Researcher: The target is an HTH hxlR-type domain-containing protein: MDRGNAFDPDCPTRVVLDRIGDKWTVLVIGALEDGPLRFTEVRTRIGGVAPKVLTQTLRAMERDGLLTRTVHAQVPPRVDYELTALGTSLTAPIAMLTDWAESHLTQILASREGYDAALDAR

The starting antibody Fv is: VH: EVQLVQSGAEVKKPGSSVKVSCKASGGFFELDTFSWVRQAPGQGLEWMGGILPIFGTPNYAQKFQGRVTITADESTSTAYMELSSLRSEDTAVYYCARKSKTKENGYRYIQSWGQGTLVTVSS VL: NFMLTQPHSVSESPGKTVTISCTRSSGSIISSSVYWYQQRPGSAPTTVIYRDDYRPSGVPDRFSGSIDSSSNSASLTISGLKTEDEADYYCQSKDILSRYQVFGGGTKLTVL

Folding the sequences together gives this model.
Amino acid sequence: MDRGNAFDPDCPTRVVLDRIGDKWTVLVIGALEDGPLRFTEVRTRIGGVAPKVLTQTLRAMERDGLLTRTVHAQVPPRVDYELTALGTSLTAPIAMLTDWAESHLTQILASREGYDAALDAR
Amino acid sequence: EVQLVQSGAEVKKPGSSVKVSCKASGGFFELDTFSWVRQAPGQGLEWMGGILPIFGTPNYAQKFQGRVTITADESTSTAYMELSSLRSEDTAVYYCARKSKTKENGYRYIQSWGQGTLVTVSS
Amino acid sequence: NFMLTQPHSVSESPGKTVTISCTRSSGSIISSSVYWYQQRPGSAPTTVIYRDDYRPSGVPDRFSGSIDSSSNSASLTISGLKTEDEADYYCQSKDILSRYQVFGGGTKLTVL
């Protein structure tokens, strides 16, 4: 199956789209773009993420084949996270969406303010 | 070893286009990121965009969006940058740069630069 | 997007130490790697520091990089200055989300 149909609720493509929509997944991809990092290094680069949330995100990404977790046999063990080719392939699409969001931020915030003001008037 | 050889200098008129080539040797062309960086006379380095050939999707600096096209041809191991609607302000040396993975720690950095291509835009 | 600000020029005598700063205007300097490039007149740039403080093979160990999160800056330090170190130096980092690459304005190092 080379392509799915995201409008079919049973299509596996929706799992992938849900991953791309997760901000922590997006940030992990950005942090790992230029090479492997340890857990604490990923957390430091991202900032503001709880360890449990980052652990869950990294596990989900590993399950989806977006990154690998490598344990180096040494004392103490060194654990590295690195994007796979599949994970790396998401960097360009994510950058396009981020650029779109940043380019329209003023318009989006104005729309939200107008909606909230109308709601308060009711 | 890994080398980047760029096409020769060009003189262009305003409003025209230029396409600069960057031939890569060595390494695995499709797995490395190719960036285009320009330098106007007496000025600093300015990133224009880049491409990872295996995925084929370029990323462009917003300043050049709509005027720049970056492509890669895996069969010839050549990256290209085309800049359209040229202005005198586009007079610069255009560099290609190849970001590759190091064996020591798996980290990626620019390990080779092309020799540069002077593009002169004059009336 | 953000800017990387470097001093326009620095100078120092052979054998001494110079430090070139690179200050990030918005977002944290630690959010992505900092790279340093040396460019001699008439030549293409070359990488002298990657991933904040690593040296490529062939770059002398008198070149070092560092990060100061409190001032939101990176630094390139060159000790034991030699006349061949006279060049322009650029820092570079990227926006972690948009992936735009940003170069600093460059610093002309003069060795007197």

Modeller: All complexes here are modelled, and their binding outcomes are predicted rather than measured.

Researcher: Numbering each chain sequentially, what does light-chain S98Y do to affinity?

Modeller: Nothing meaningful; predicted affinity holds steady. Serine only grazes the target, whereas tyrosine rests against target Thr98 and Glu102 and hydrogen-bonds to the latter. Light-chain Asp95 also loses its unfavorable closeness to that glutamate. These changes bring no clear benefit, so the starting design remains the incumbent.

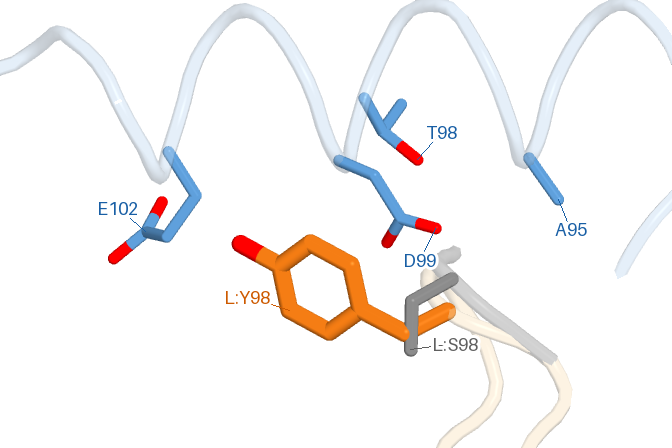
Light-chain S98Y beside target Ala95, Thr98, Asp99 and Glu102, with the old side chain gray, the new orange and target residues blue. In every panel, a dashed line is a polar contact in that particular model; the text goes by what most predictions agree on, which may be fewer bonds.

Researcher: How do light-chain Y35I and S98R affect recognition?

Modeller: Predicted recognition looks essentially the same, and neither is kept. Isoleucine gives up tyrosine's hydrogen bond to target Asp34, while arginine merely brushes target Ala95. That bond seems dispensable.

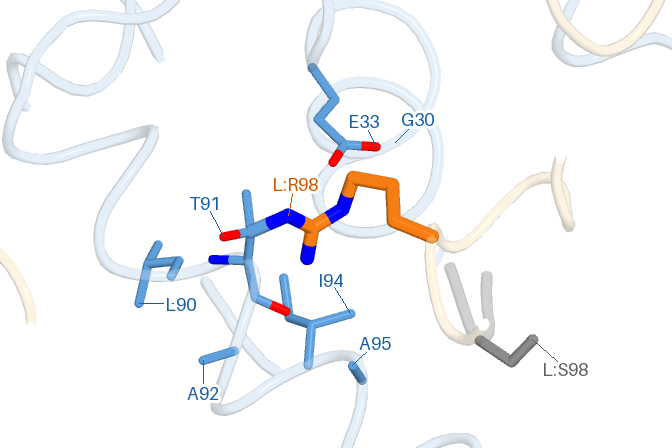
Light-chain S98R, with the old binder laid onto the new pose, near target Glu33, Thr91 and Ala95.

Researcher: Is the heavy-chain F55Y variant likely to gain or lose affinity?

Modeller: Likely neither; computed affinity holds, and the incumbent stays. Phenylalanine lies against target Ala85, Thr88 and Ser89. Tyrosine keeps only the Ser89 contact, while heavy-chain Tyr107 picks up target Pro36.

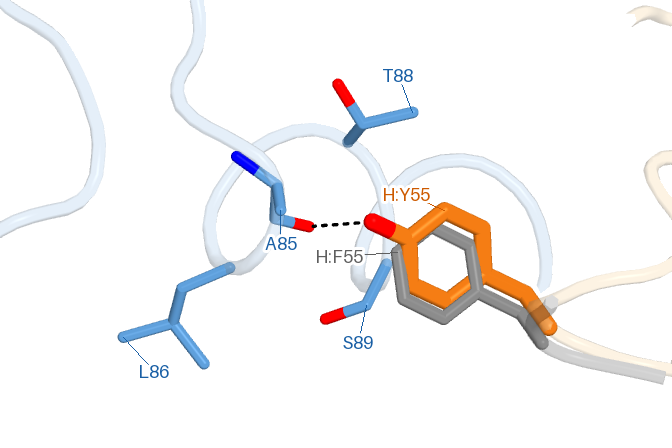
Heavy-chain F55Y beside target Ala85, Thr88 and Ser89.

Researcher: What would you expect from heavy-chain P58T?

Modeller: Expect stronger binding, probably, making this the incumbent. Proline has no stable target contact, threonine only skims target Ala92, and light-chain Arg99 loses its packing against target Ala95. The contacts don't explain the gain; removing proline may let CDR-H2 settle differently.

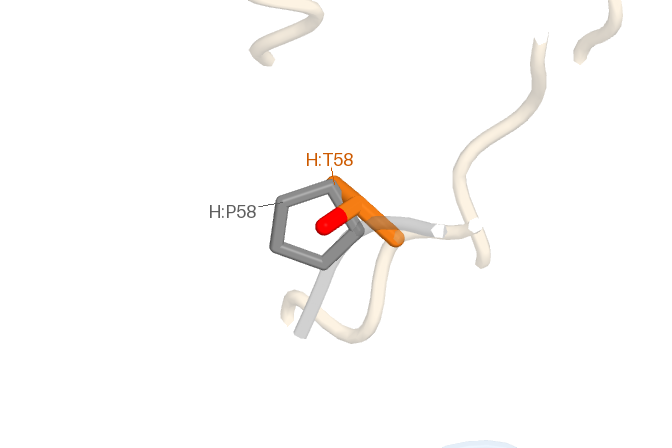
Heavy-chain P58T, with no target residue close enough to draw.

Researcher: Could light-chain I30V and S33P cost the binder some grip?

Modeller: No, the predicted grip tightens, and both carry forward. Valine preserves the packing against target Thr44 and adds a backbone hydrogen bond to target Arg45. Proline trades serine's hydrogen bond to that arginine for packing against it and target Asp34. Light-chain Asp52 gains a salt bridge to target Arg45, while light-chain Arg51 loses a hydrogen bond to target Pro36's backbone. A closer fit around the target's arginine may help, though neither substitution can be credited alone.

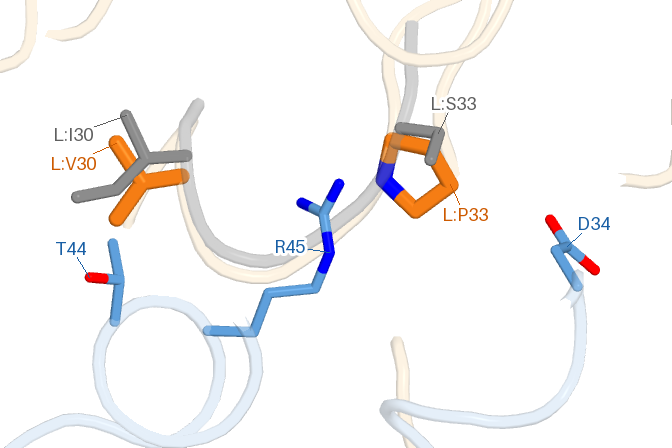
Light-chain I30V and S33P beside target Asp34, Thr44 and Arg45.

Researcher: What does heavy-chain G106T with light-chain D95S, S98F and R99N do to affinity?

Modeller: It lowers predicted affinity sharply, so the incumbent stands. No reliable pose emerges. In the incumbent, light-chain Arg99 forms a salt bridge with target Glu33 and leans on target Thr91, which a short, neutral asparagine would struggle to reproduce. Extra bulk at heavy-chain 106 or light-chain 98 could also hurt, whatever relief comes from removing the aspartate near target Glu102.

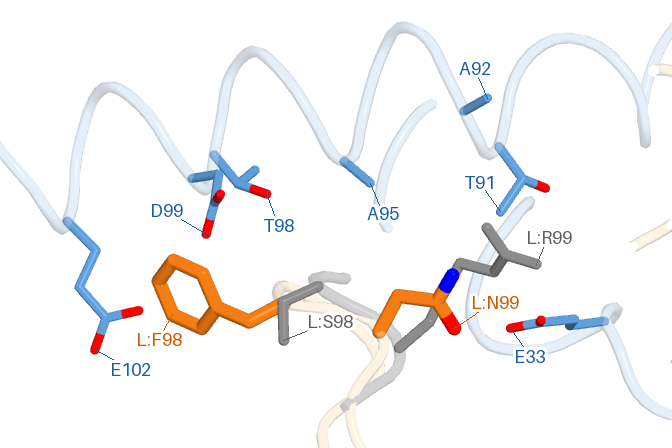
Light-chain R99N and S98F near target Glu33, Thr91, Ala95 and Thr98.

Researcher: Help me understand how heavy-chain G56D with light-chain Y100R affects recognition.

Modeller: Modelled recognition is essentially unchanged, so neither is adopted. Heavy-chain 56 makes no lasting contact either way. Arginine turns tyrosine's hydrogen bond with target Asp99 into a salt bridge, and heavy-chain Phe55 regains packing against target Ala85. The cost of stripping water from the charges may offset their attraction.

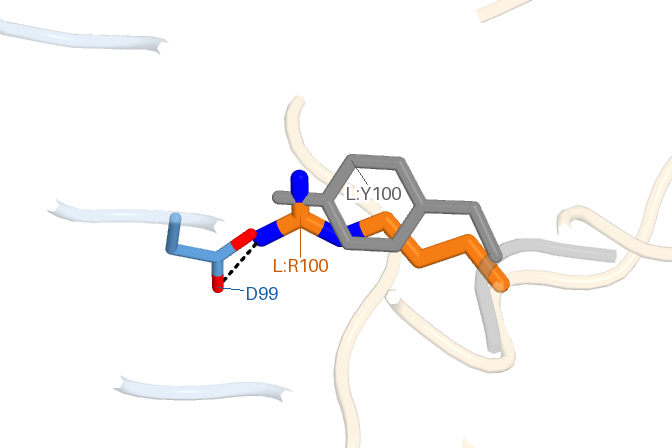
Light-chain Y100R beside target Asp99.

Researcher: Would heavy-chain F55T gain or lose affinity?

Modeller: It is predicted to lose affinity, and phenylalanine stays. The ring covers Thr88 and Ser89 on a target helix, whereas threonine, presumably too short, makes no stable contact.

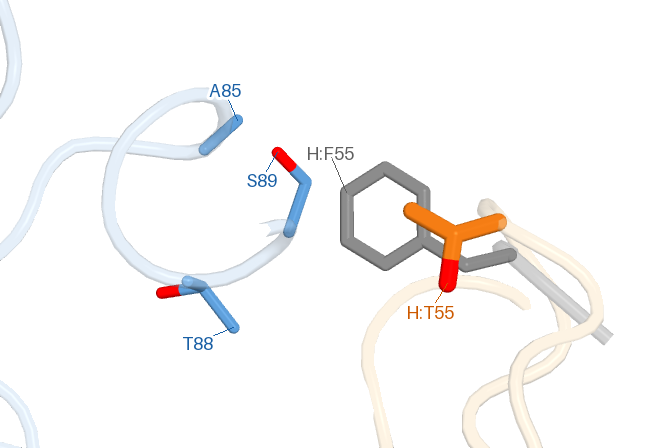
Heavy-chain F55T beside target Ala85, Thr88 and Ser89.

Researcher: What should I expect from heavy-chain T57S?

Modeller: Expect roughly unchanged binding, leaving the incumbent in place. Without threonine's methyl group, packing against target Ala92 fades to a light touch, while heavy-chain Phe55 gains target Ala85. The methyl appears to matter little.

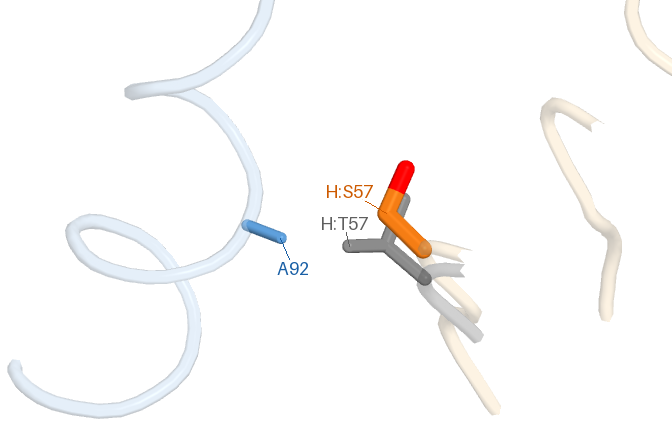
Heavy-chain T57S beside target Ala92.

Researcher: Could heavy-chain Y107N with light-chain S32D loosen the grip?

Modeller: Yes, the predicted grip loosens greatly, and both are dropped. The variant cannot be placed confidently. In the incumbent, the tyrosine lies over target Asp34 and Gly35, while the serine just reaches target Arg45. Losing a broad ring against that loop is a plausible cause, but the new aspartate could contribute.

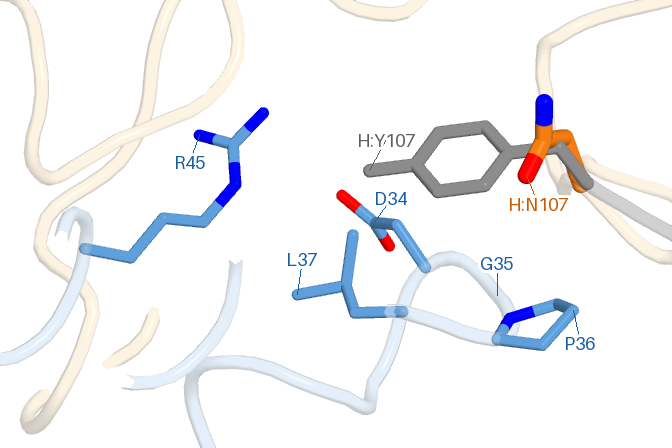
Heavy-chain Y107N near target Asp34, Gly35, Pro36 and Arg45.

Researcher: What do heavy-chain F28S and T57S together do to affinity?

Modeller: Computed affinity holds steady, and so does the incumbent. Neither residue at heavy-chain 28 engages the target, and serine at 57 again loosens contact with target Ala92. Light-chain Arg51 approaches the like-charged target Arg78 without evident cost.

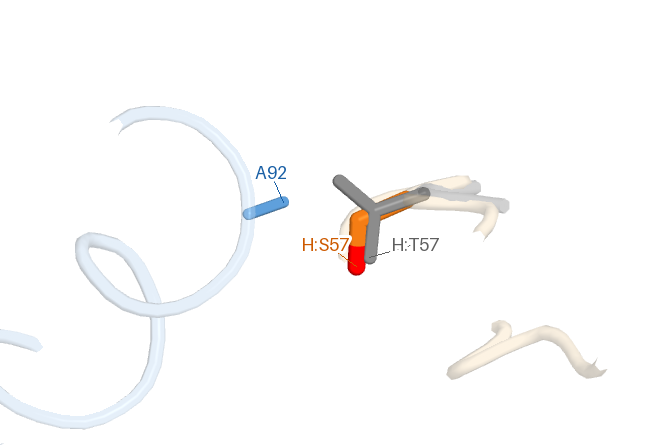
Heavy-chain T57S next to target Ala92.

Researcher: How does light-chain P33R affect recognition?

Modeller: Predicted recognition suffers badly, so proline stays. It nestles against target Asp34 and Arg45, whereas arginine yields no dependable pose. Since serine and proline both fit, I infer that the site needs something small, and that a long, positive side chain crowds or repels target Arg45.

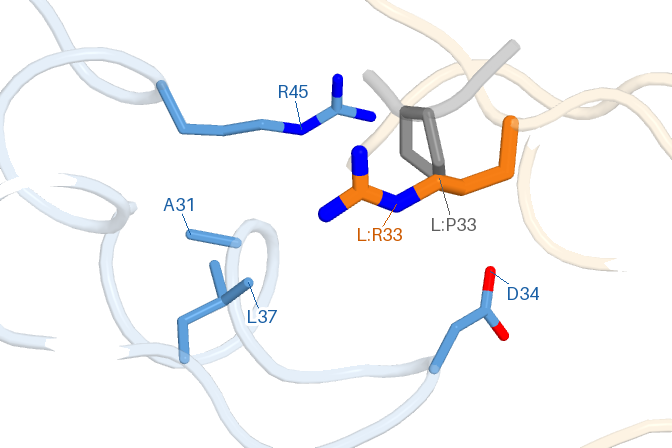
Light-chain P33R near target Ala31, Asp34, Leu37 and Arg45.

Researcher: Is a variant with light-chain L97I and R99P likely to gain or lose affinity?

Modeller: Likely to lose it, by prediction, so neither is kept. Isoleucine preserves leucine's contacts with target Val26, Leu27 and Thr98. Proline meets target Ala95 but forfeits arginine's salt bridge to target Glu33 and packing against Thr91. Target Asp34 also loses its salt bridge with light-chain Lys94 and contact with light-chain Pro33, although light-chain Ile96 gains target Arg45 and Ile46. The lost charge pairs suggest proline is the costlier substitution.

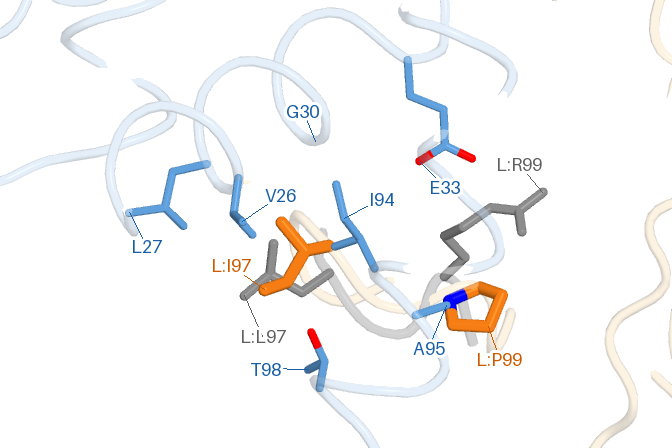
Light-chain L97I and R99P near target Val26, Leu27, Glu33, Ala95 and Thr98.

Researcher: What would you expect with heavy-chain F55R?

Modeller: Expect weaker binding, likely; the incumbent remains. Arginine hydrogen-bonds to the backbone of target Ala85 but surrenders the packing against Thr88 and Ser89. With tyrosine tolerated and threonine not, this position seems to prefer an aromatic ring.

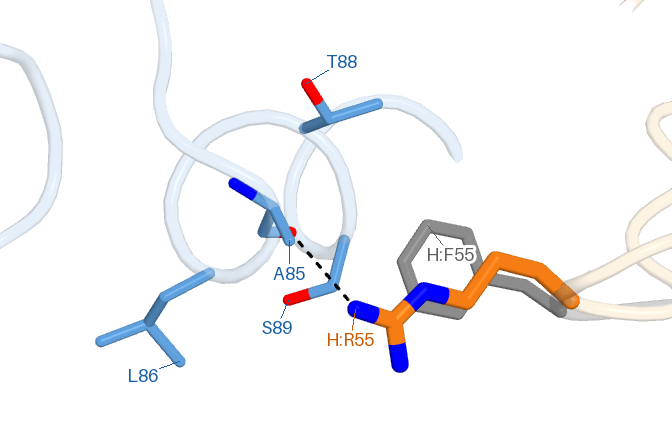
Heavy-chain F55R beside target Ala85, Thr88 and Ser89.

Researcher: Could heavy-chain L52D and R108Y with light-chain Y35F and S98T cost some grip?

Modeller: No, the modelled grip stays as before, and none carries forward. Heavy-chain 108 retains its packing and backbone-to-backbone hydrogen bond with target Asp34, a bond that needs no particular side chain. Heavy-chain 52 loses a faint contact with target Thr88. Phenylalanine, lacking the hydroxyl, drops light-chain Tyr35's bond to target Asp34. Meanwhile threonine settles against target Thr98 and Asp99, and light-chain Arg51 recovers its bond to target Pro36's backbone.

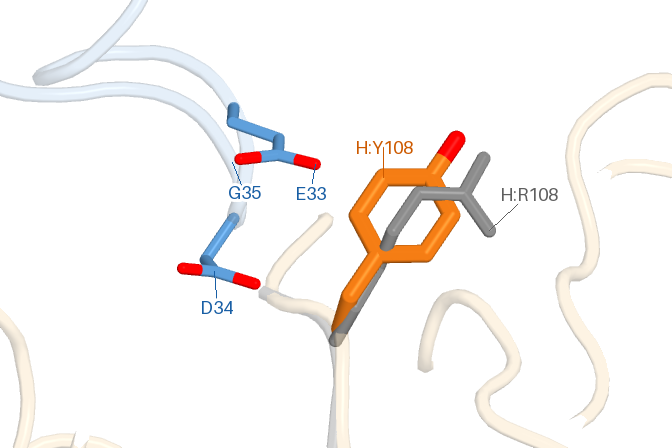
Heavy-chain R108Y beside target Glu33, Asp34 and Gly35.

Researcher: What do heavy-chain T57S and K103E with light-chain S32G and Y100R do to affinity?

Modeller: They raise predicted affinity, and all four join the incumbent. Glycine makes a backbone hydrogen bond to target Arg45, which serine only grazes, and the new arginine forms a salt bridge with target Asp99. Heavy-chain 57 eases off target Ala92, and heavy-chain 103 has no stable contact either way. Heavy-chain Phe55 gains target Ala85 and light-chain Arg51 gains target Leu37, while light-chain Pro33 loses target Asp34. Earlier variants containing T57S or Y100R are neutral, which points toward S32G, K103E or the combination.

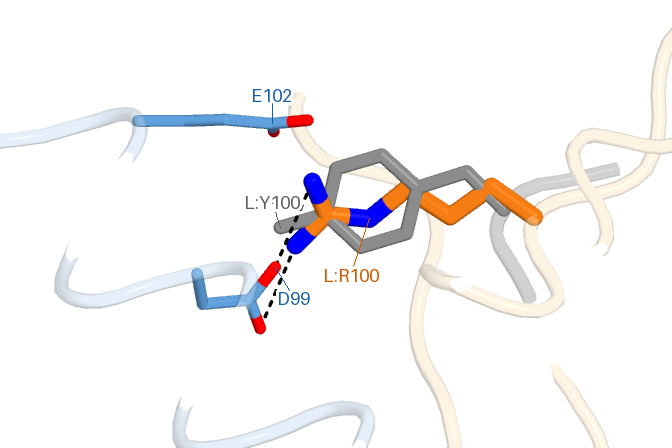
Light-chain Y100R beside target Asp99 and Glu102.

Researcher: How do heavy-chain N105I and G106L with light-chain D52Y and I96E affect recognition?

Modeller: Predicted recognition suffers severely, and none is retained. Without a trustworthy pose, only the old contacts offer clues. Light-chain Ile96 sits against target Gly30 and Ala31, where glutamate might bury an unpaired charge. The two heavy-chain residues skim target Pro36, and light-chain Asp52 skims target Arg45, so bulkier replacements may not fit.

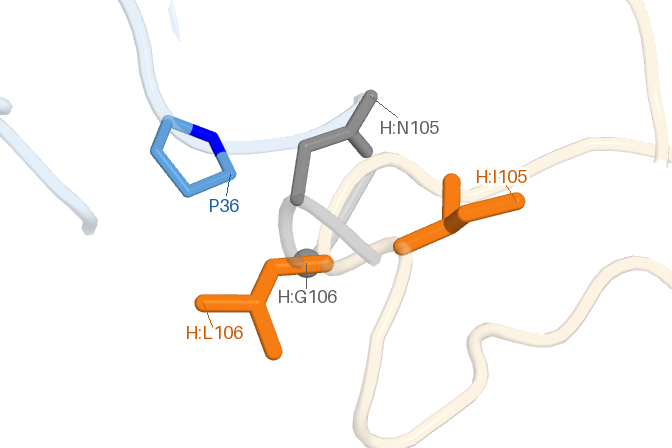
Heavy-chain G106L and N105I, laid onto the incumbent's pose, near target Pro36.

Researcher: Which design is best overall?

Modeller: The one carrying heavy-chain T57S, P58T and K103E with light-chain I30V, S32G, S33P and Y100R. It is predicted to be far better than the start, with moderate confidence in its interface.

Its sequence is: VH: EVQLVQSGAEVKKPGSSVKVSCKASGGFFELDTFSWVRQAPGQGLEWMGGILPIFGSTNYAQKFQGRVTITADESTSTAYMELSSLRSEDTAVYYCARKSKTEENGYRYIQSWGQGTLVTVSS VL: NFMLTQPHSVSESPGKTVTISCTRSSGSIVSGPVYWYQQRPGSAPTTVIYRDDYRPSGVPDRFSGSIDSSSNSASLTISGLKTEDEADYYCQSKDILSRRQVFGGGTKLTVL

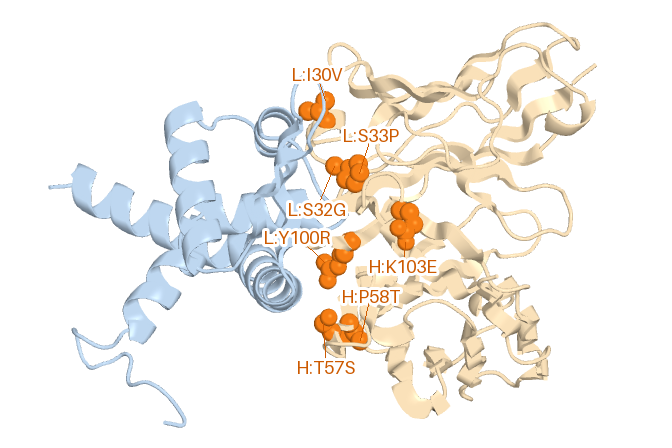
The final complex, with the target pale blue, the binder pale orange and side chains that differ from the start as orange spheres.

Researcher: What does this target want from a binder?

Modeller: The predictions favor positive partners for target Glu33 and Asp34, supplied by light-chain Lys94 and Arg99 and heavy-chain Lys99. Light-chain Arg51 and heavy-chain Lys101 likewise pair with target Glu41 and Glu82, though of these five only Arg99 is ever varied. They also favor an aromatic ring at heavy-chain 55 and compact residues at light-chain 30, 32 and 33 around target Arg45. Heavy-chain Tyr107 covers the target's Asp34 loop, and aliphatic side chains at light-chain 96 and 97 meet the preceding helix. Light-chain 35 and 98 and heavy-chain 57 and 108 appear more forgiving.

The predictions argue against losing the ring at heavy-chain 55 or placing arginine at light-chain 33. Less certainly, because the substitutions come in groups, they disfavor replacing light-chain Arg99 or heavy-chain Tyr107, enlarging heavy-chain Gly106, or putting a charge at light-chain 96.